The target is a BACON domain-containing protein from Bacteroides: MTYLKYILLTLITCLALSSCSNEDESVNYKPEPSPFSVKVNENTTVGAAATQITATITAGTDGWWIDVPTGSWCGFNAAVTSYTIYGSGNKTITIYIAANKTGESRTQTVTFHPTFGLAPVTVTIIQGA

The starting binder is a nanobody (VHH): EVQLVESGGGLVQTGDSLRLSCAASGSLSDAFLIAWFRQAPGKQRELVARVIRGESPIYADFAKVRFTISRDTAKQTVYLQMSSLRPEDTAVYYCAVLLNKRMYWGQGTQVTVSS

The two are predicted to dock like this:
Amino acid sequence: MTYLKYILLTLITCLALSSCSNEDESVNYKPEPSPFSVKVNENTTVGAAATQITATITAGTDGWWIDVPTGSWCGFNAAVTSYTIYGSGNKTITIYIAANKTGESRTQTVTFHPTFGLAPVTVTIIQGA
Amino acid sequence: EVQLVESGGGLVQTGDSLRLSCAASGSLSDAFLIAWFRQAPGKQRELVARVIRGESPIYADFAKVRFTISRDTAKQTVYLQMSSLRPEDTAVYYCAVLLNKRMYWGQGTQVTVSS
Repeated sequence: MTYLKYILLTLITCLALSSCSNEDESVNYKPEPSPFSVKVNENTTVGAAATQITATITAGTDGWWIDVPTGSWCGFNAAVTSYTIYGSGNKTITIYIAANKTGESRTQTVTFHPTFGLAPVTVTIIQGA
Repeated sequence: EVQLVESGGGLVQTGDSLRLSCAASGSLSDAFLIAWFRQAPGKQRELVARVIRGESPIYADFAKVRFTISRDTAKQTVYLQMSSLRPEDTAVYYCAVLLNKRMYWGQGTQVTVSS
């Protein structure tokens, strides 16, 4: 009886604290911020020929990854067969763009994912016919 | 899907050492990030240590000298070796892993350091 009273009090205290911490974010991180930003260094509207653009990531010391849908005409190697890359910190990366042989303008979103609960950044590439 | 289970916490004295373990239910071979966080009552969760694949570990200032993150890839286990423990290290310690574009968290293990 007595130890159950202490167990219940402990559990209630833990649940009450958890219940009172109803924040919108999934995880709150340390006060030292790790801001995440992406700057594309070239025009994101490109012509039909195969080309490449670069983007500079600012992430402090934090990790990140970048992806496009598998099989996209944008990728992270010259052959356009790499659809996800991982990295960390401040880096400039290359997005390779395959030639557009479809005869129509096309659009691809590239998503830059920070870690630790920050919001993703998207870049939209438009490739002419 | 991966589950993480921390263990090795407990009540210790100031100056003691303690090794926390984090056992994964699946392979960590492709994990991009492995980390330990801690949360003291009434405080925000804070990074203790992290390792990004292919890079040296990074530690919070309070941990740089006293704590070591490591892993055993054969056992799918992450470790936090803590030495020279202080009362301010009292917290719930959480293991975290970024795998397959998803962050997984353990349920935490309590470390209490008495003066």

The site comprises target strand residues around Trp65 and Tyr86, with loop residues Thr61 and Phe116. Numbering is sequential along each chain and follows no antibody scheme. In the binder's CDR1, Phe32 lies against target Gly63, Tyr86 and Gly87, and Leu33 against Phe116. In CDR2, Arg50 hydrogen-bonds to target Thr61, while Ile52 and Glu55 meet Ser88. In CDR3, Leu98 and Lys101 rest on target Trp65, the lysine also engaging Asp67 and Thr84. Framework residues Phe37, Arg45 and Trp105 between them reach target Val27, Tyr29, Lys30 and Phe116.

All structures and binding changes here are computed by a model, and none is measured. Each mutant carries edits to the binder and is compared with the incumbent, the best design so far.

The mutant p.Ile52Met + p.Lys101Gln ranks far lower than the starting design. Ile52 originally touches target Ser88, and Lys101 forms a salt bridge with target Asp67. Neutral glutamine cannot preserve that charge pair, a plausible cost, but the mutant has no reliable pose in which to check this. Neither edit is kept.

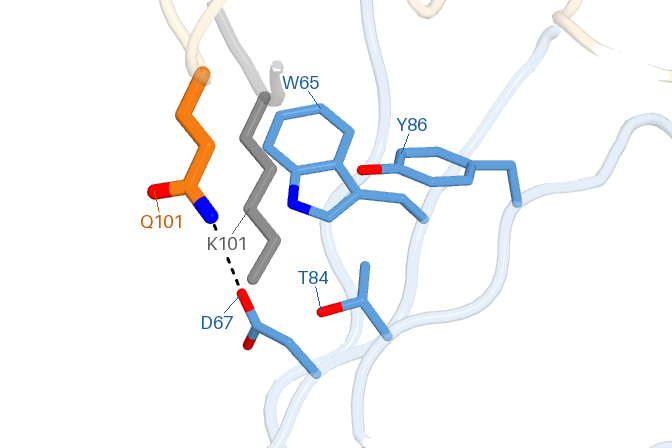
The edit p.Lys101Gln, with the old side chain gray, the new one orange, and target Trp65, Asp67, Thr84 and Tyr86 blue. Only one of the repeated predictions is pictured each time, with dashes for its possible hydrogen bonds; the text follows the consensus of the predictions, so the two can differ.

With p.Arg50Asn + p.Glu55Ile, the modelled interaction gets much weaker. The incumbent's Arg50 hydrogen-bonds to target Thr61, including its backbone, and Glu55 to target Ser88. Asparagine may be too short to replace arginine, and isoleucine's side chain cannot hydrogen-bond, although the new contacts are uncertain.

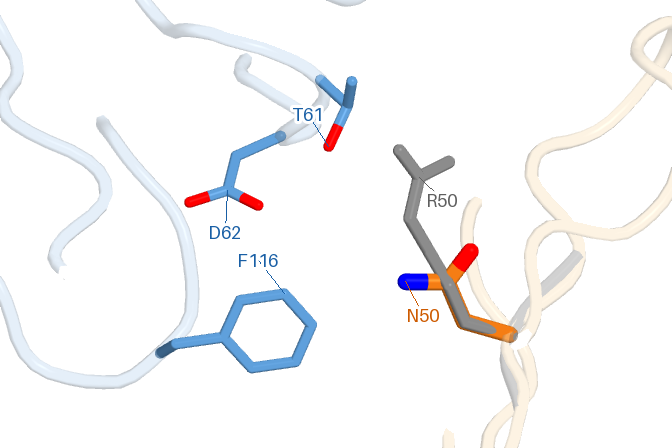
The edit p.Arg50Asn, overlaid on the earlier pose, with target Thr61, Asp62 and Phe116.

The pair p.Phe32Thr + p.Leu98Phe also ranks far lower. Threonine removes the ring lying against target Gly63, Tyr86 and Gly87, while phenylalanine adds bulk where leucine meets target Trp65. Without a dependable structure, lost packing and crowding are both possible explanations.

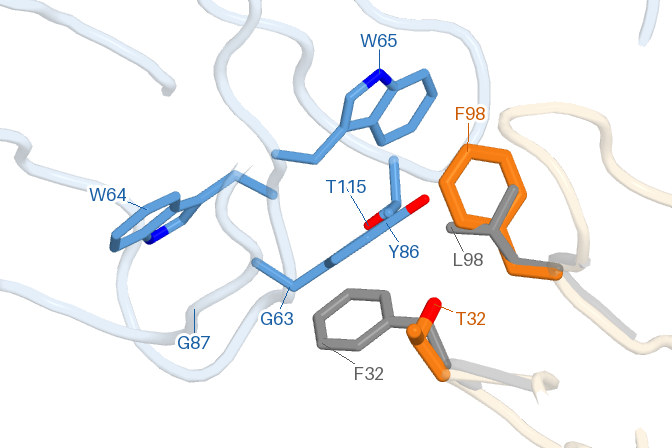
The edits p.Phe32Thr + p.Leu98Phe on the earlier pose, with target Gly63, Trp65 and Tyr86.

Introducing p.Arg50Trp + p.Lys101Met greatly weakens the modelled interaction. Both positions give up positive charge, so the original bonds to target Thr61, Asp67 and Thr84 are probably disrupted. The more hydrophobic mutant finds no convincing alternative placement.

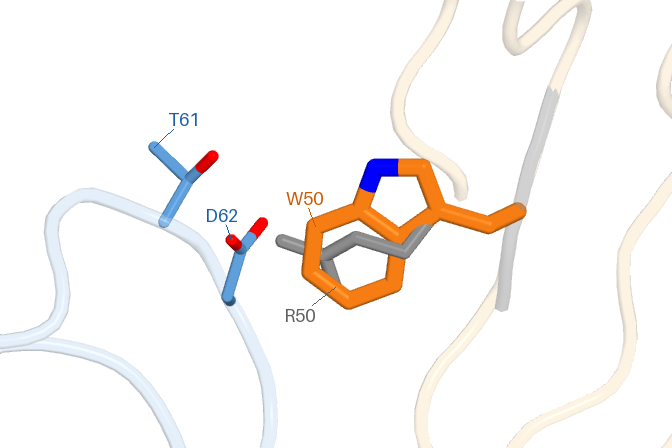
The edit p.Arg50Trp on the earlier pose, beside target Thr61 and Asp62.

The mutant p.Leu33Met + p.Glu55Gly ranks far below the incumbent. A flexible methionine replaces the branched leucine against target Phe116, and glycine removes the side chain bonded to target Ser88. Glycine might also loosen CDR2, but the predicted complex is too uncertain to establish a cause.

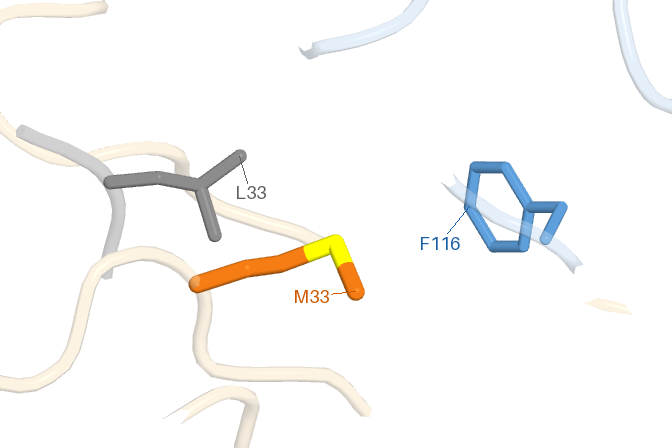
The edit p.Leu33Met beside target Phe116.

For p.Phe32Gln + p.Arg50Pro, the modelled interaction is much weaker. Glutamine lacks the aromatic face presented to target Tyr86. Proline cannot donate arginine's hydrogen bonds to target Thr61 and may distort the binder's backbone. These are chemical inferences, since no clear pose emerges.

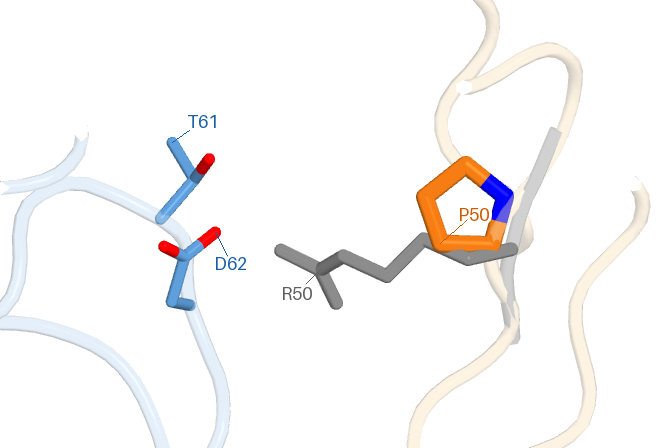
The edit p.Arg50Pro on the earlier pose, with target Thr61 and Asp62.

The combination p.Phe32Lys + p.Arg53Tyr ranks lower, leaving the starting design as incumbent. Lysine puts a charge where a ring covers target Gly63 and Gly87, whereas Arg53 has no persistent contact to lose. That may limit the damage, although neither new side chain can be placed reliably.

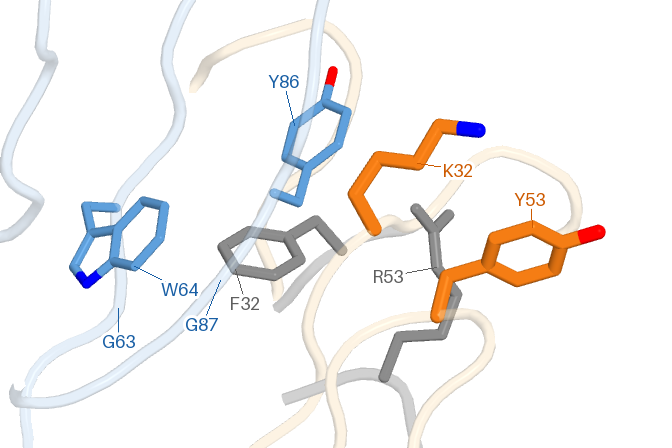
The edits p.Phe32Lys + p.Arg53Tyr, with target Gly63, Trp64, Tyr86 and Gly87.

With p.Phe32Gly + p.Leu98Asn, the design ranks far lower. Glycine deletes the side chain facing target Tyr86, and asparagine offers a polar amide to target Trp65 in place of leucine. The binding geometry is unresolved, but loss of nonpolar surface is a reasonable explanation.

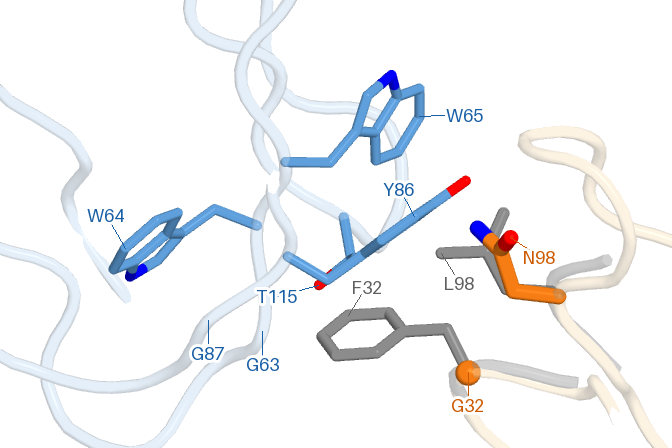
The edits p.Phe32Gly + p.Leu98Asn on the earlier pose, with target Gly63, Trp65 and Tyr86.

The edits p.Ile52Val + p.Leu98Glu make the modelled interaction much weaker. Valine shortens the side chain touching target Ser88. Glutamate brings a charge to the position against target Trp65, where shedding water could be costly. No trustworthy pose is available to separate these effects.

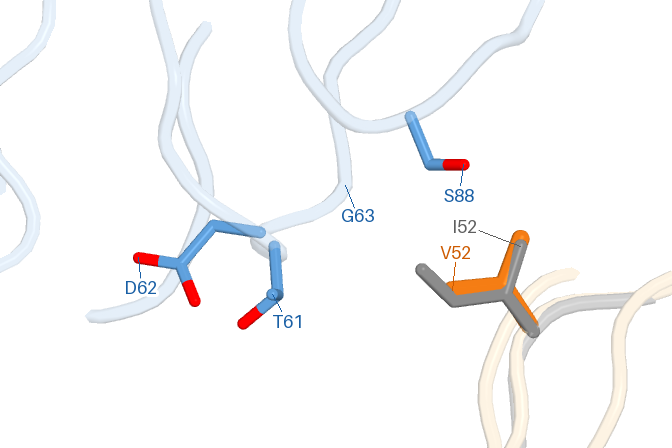
The edit p.Ile52Val on the earlier pose, with target Thr61, Asp62, Gly63 and Ser88.

The mutant p.Arg50Phe + p.Lys101Arg ranks far lower. Phenylalanine cannot reproduce the hydrogen bonds to target Thr61. Arginine retains a positive charge for target Asp67, though in a different shape. Conserving that charge is insufficient in this pair, whose contacts remain undetermined.

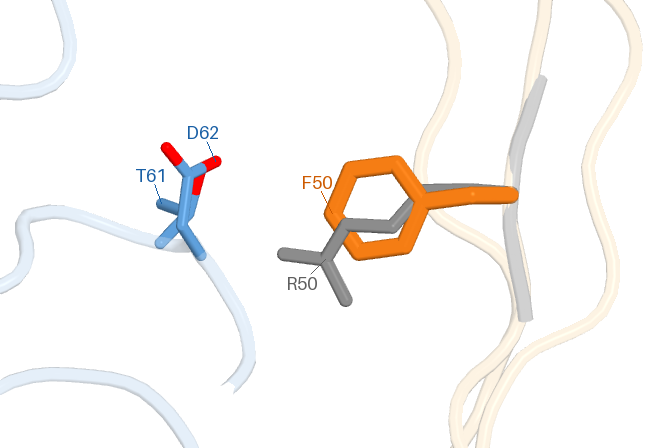
The edit p.Arg50Phe on the earlier pose, beside target Thr61 and Asp62.

Under p.Phe32Trp + p.Arg50Tyr, the modelled interaction weakens sharply. Tryptophan may be too large for phenylalanine's place against target Gly63 and Tyr86, and tyrosine's hydroxyl may poorly imitate arginine at target Thr61. The model cannot settle how this mutant docks.

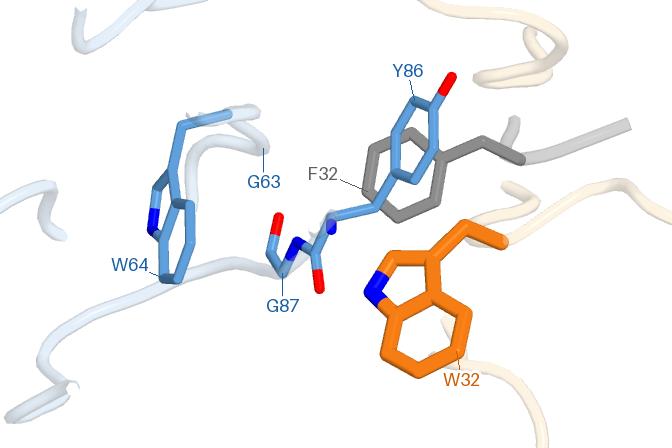
The edit p.Phe32Trp, with target Gly63, Trp64, Tyr86 and Gly87.

The pair p.Leu33Met + p.Arg53Ser ranks lower than the incumbent. Leu33 touches target Phe116 while Arg53 has no steady partner, so altered packing is a candidate cause. However, the new pose is doubtful, and an indirect effect of serine on CDR2 cannot be excluded.

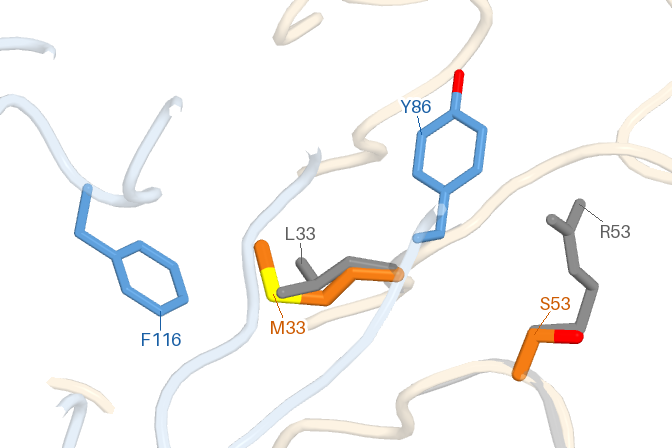
The edits p.Leu33Met + p.Arg53Ser on the earlier pose, with target Tyr86 and Phe116.

With p.Phe32Leu + p.Ile52Gln, the modelled interaction gets far weaker, and the starting design still stands. Leucine is hydrophobic but lacks the flat ring that probably suits target Gly63 and Gly87. Glutamine makes the position beside target Ser88 polar. Where either replacement sits is unclear.

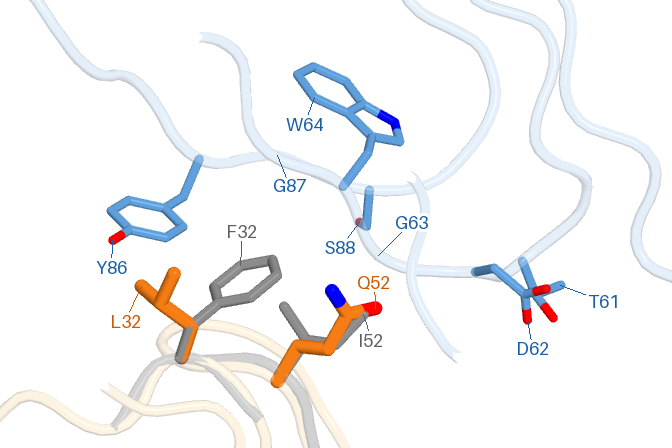
The edits p.Phe32Leu + p.Ile52Gln on the earlier pose, with target Gly63, Tyr86, Gly87 and Ser88.

The combination p.Arg50Glu + p.Lys101Trp ranks far lower and is discarded. Glutamate replaces the hydrogen-bond donor to target Thr61 with a negative charge, which nearby target Asp62 could repel. Tryptophan cannot maintain lysine's salt bridge to target Asp67. Either change could be responsible, and the mutant's placement is too uncertain to decide.

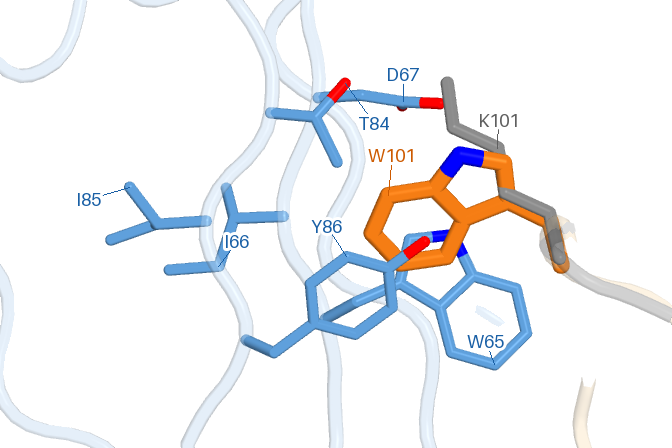
The edit p.Lys101Trp on the earlier pose, with target Trp65, Asp67, Thr84 and Tyr86.

The mutant p.Glu55Thr + p.Met103Tyr ranks far higher and becomes the incumbent. In CDR3, Met103 only grazes target Phe116, whereas Tyr103 hydrogen-bonds to that residue's backbone. Tyrosine carries a hydroxyl at the end of a rigid ring, which may let it anchor a target loop that methionine cannot. In CDR2, Thr55 gives up glutamate's hydrogen bond and retains only a glancing contact with target Ser88.

The pose also shifts, bringing binder Leu33 against target Thr115, and binder Ile52 against target Asp62 and Gly63. The new bond and wider packing plausibly explain the gain, but neither edit is tested alone. Both are carried forward.

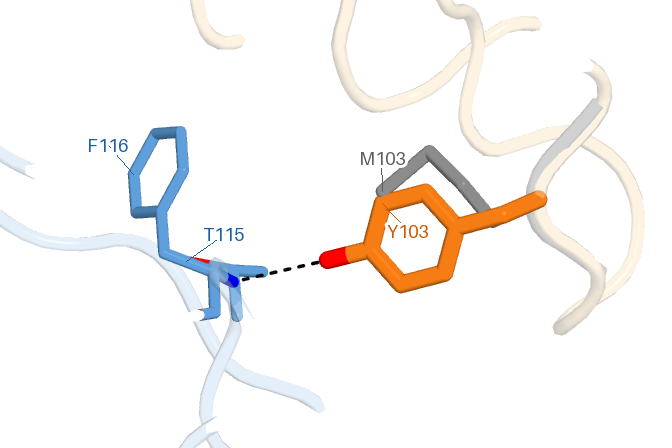
The edit p.Met103Tyr, with the old binder overlaid on the new pose, beside target Thr115 and Phe116.

Adding p.Ile52Tyr + p.Tyr59Ser to this incumbent makes the modelled interaction stronger. Before the change, Ile52 in CDR2 lies against target Asp62, Gly63 and Ser88. As the pose shifts again, Tyr52 leaves Ser88, keeps the other two contacts and extends to target Thr115 and Phe116. It also hydrogen-bonds to Thr115 and to the backbone of Gly63, so its ring and hydroxyl appear to bridge two separate stretches of the target.

Further along CDR2, Tyr59 only brushes target Pro31, and Ser59 makes similarly faint contact with target Lys30 and Pro31. The larger change in contacts is thus at position 52, although the gain can be assigned only to the pair. Both edits are kept.

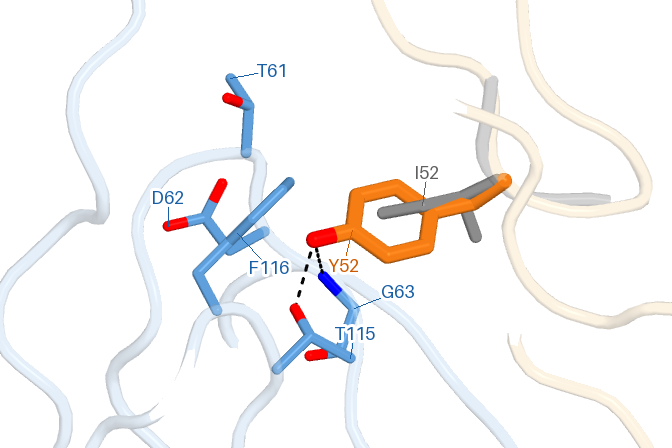
The edit p.Ile52Tyr, with the old binder overlaid on the new pose, beside target Asp62, Gly63, Thr115 and Phe116.

The best design overall carries p.Ile52Tyr + p.Glu55Thr + p.Tyr59Ser + p.Met103Tyr. It ranks far higher than the starting binder, and its interface is predicted with confidence.

Its sequence is: EVQLVESGGGLVQTGDSLRLSCAASGSLSDAFLIAWFRQAPGKQRELVARVYRGTSPISADFAKVRFTISRDTAKQTVYLQMSSLRPEDTAVYYCAVLLNKRYYWGQGTQVTVSS

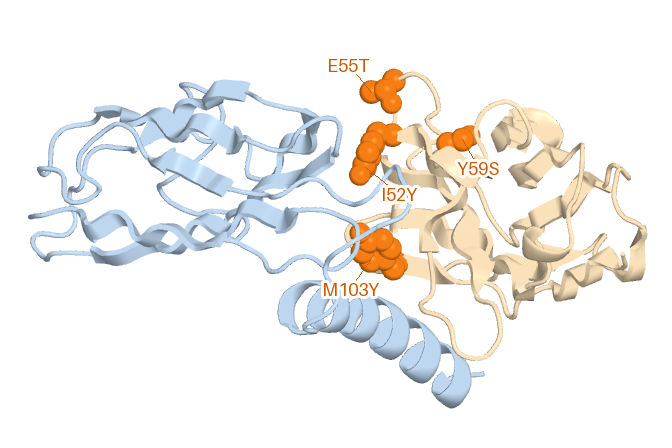
The whole final complex, with the target pale blue, the binder pale orange, and the side chains that differ from the start as orange spheres.

Against this target, the predictions favor a binder that surrounds the loop residue Phe116 while holding the neighboring strands. In the final model, binder Leu33, Phe37, Leu47, Arg50 and Tyr52 all lie against target Phe116. Tyrosines at binder positions 52 and 103 appear to suit this region because they reach the target backbone and hydrogen-bond to it. On the strands, the favored side chains are phenylalanine at binder position 32, over target Gly63, Trp64 and Tyr86, and leucine at 98, against target Trp65. Two positive charges complete the interface: binder Arg50 bonds to target Thr61 and forms a salt bridge with Asp62, while binder Lys101 engages target Asp67 and Thr84.

The predictions argue against removing or reversing those charges, placing polar groups at 32 or 98, or assuming that a similar residue will serve at 32, 33 or 101. Nor are aromatic rings a general remedy, since mutants with new ones at 32, 50, 53, 98 or 101 all rank lower. Because the edits always come in pairs, these cautions remain inferences about individual positions. By contrast, binder positions 55 and 59 accommodate small hydroxyl-bearing side chains, and the original hydrogen bond to target Ser88 appears dispensable once Tyr103 is present.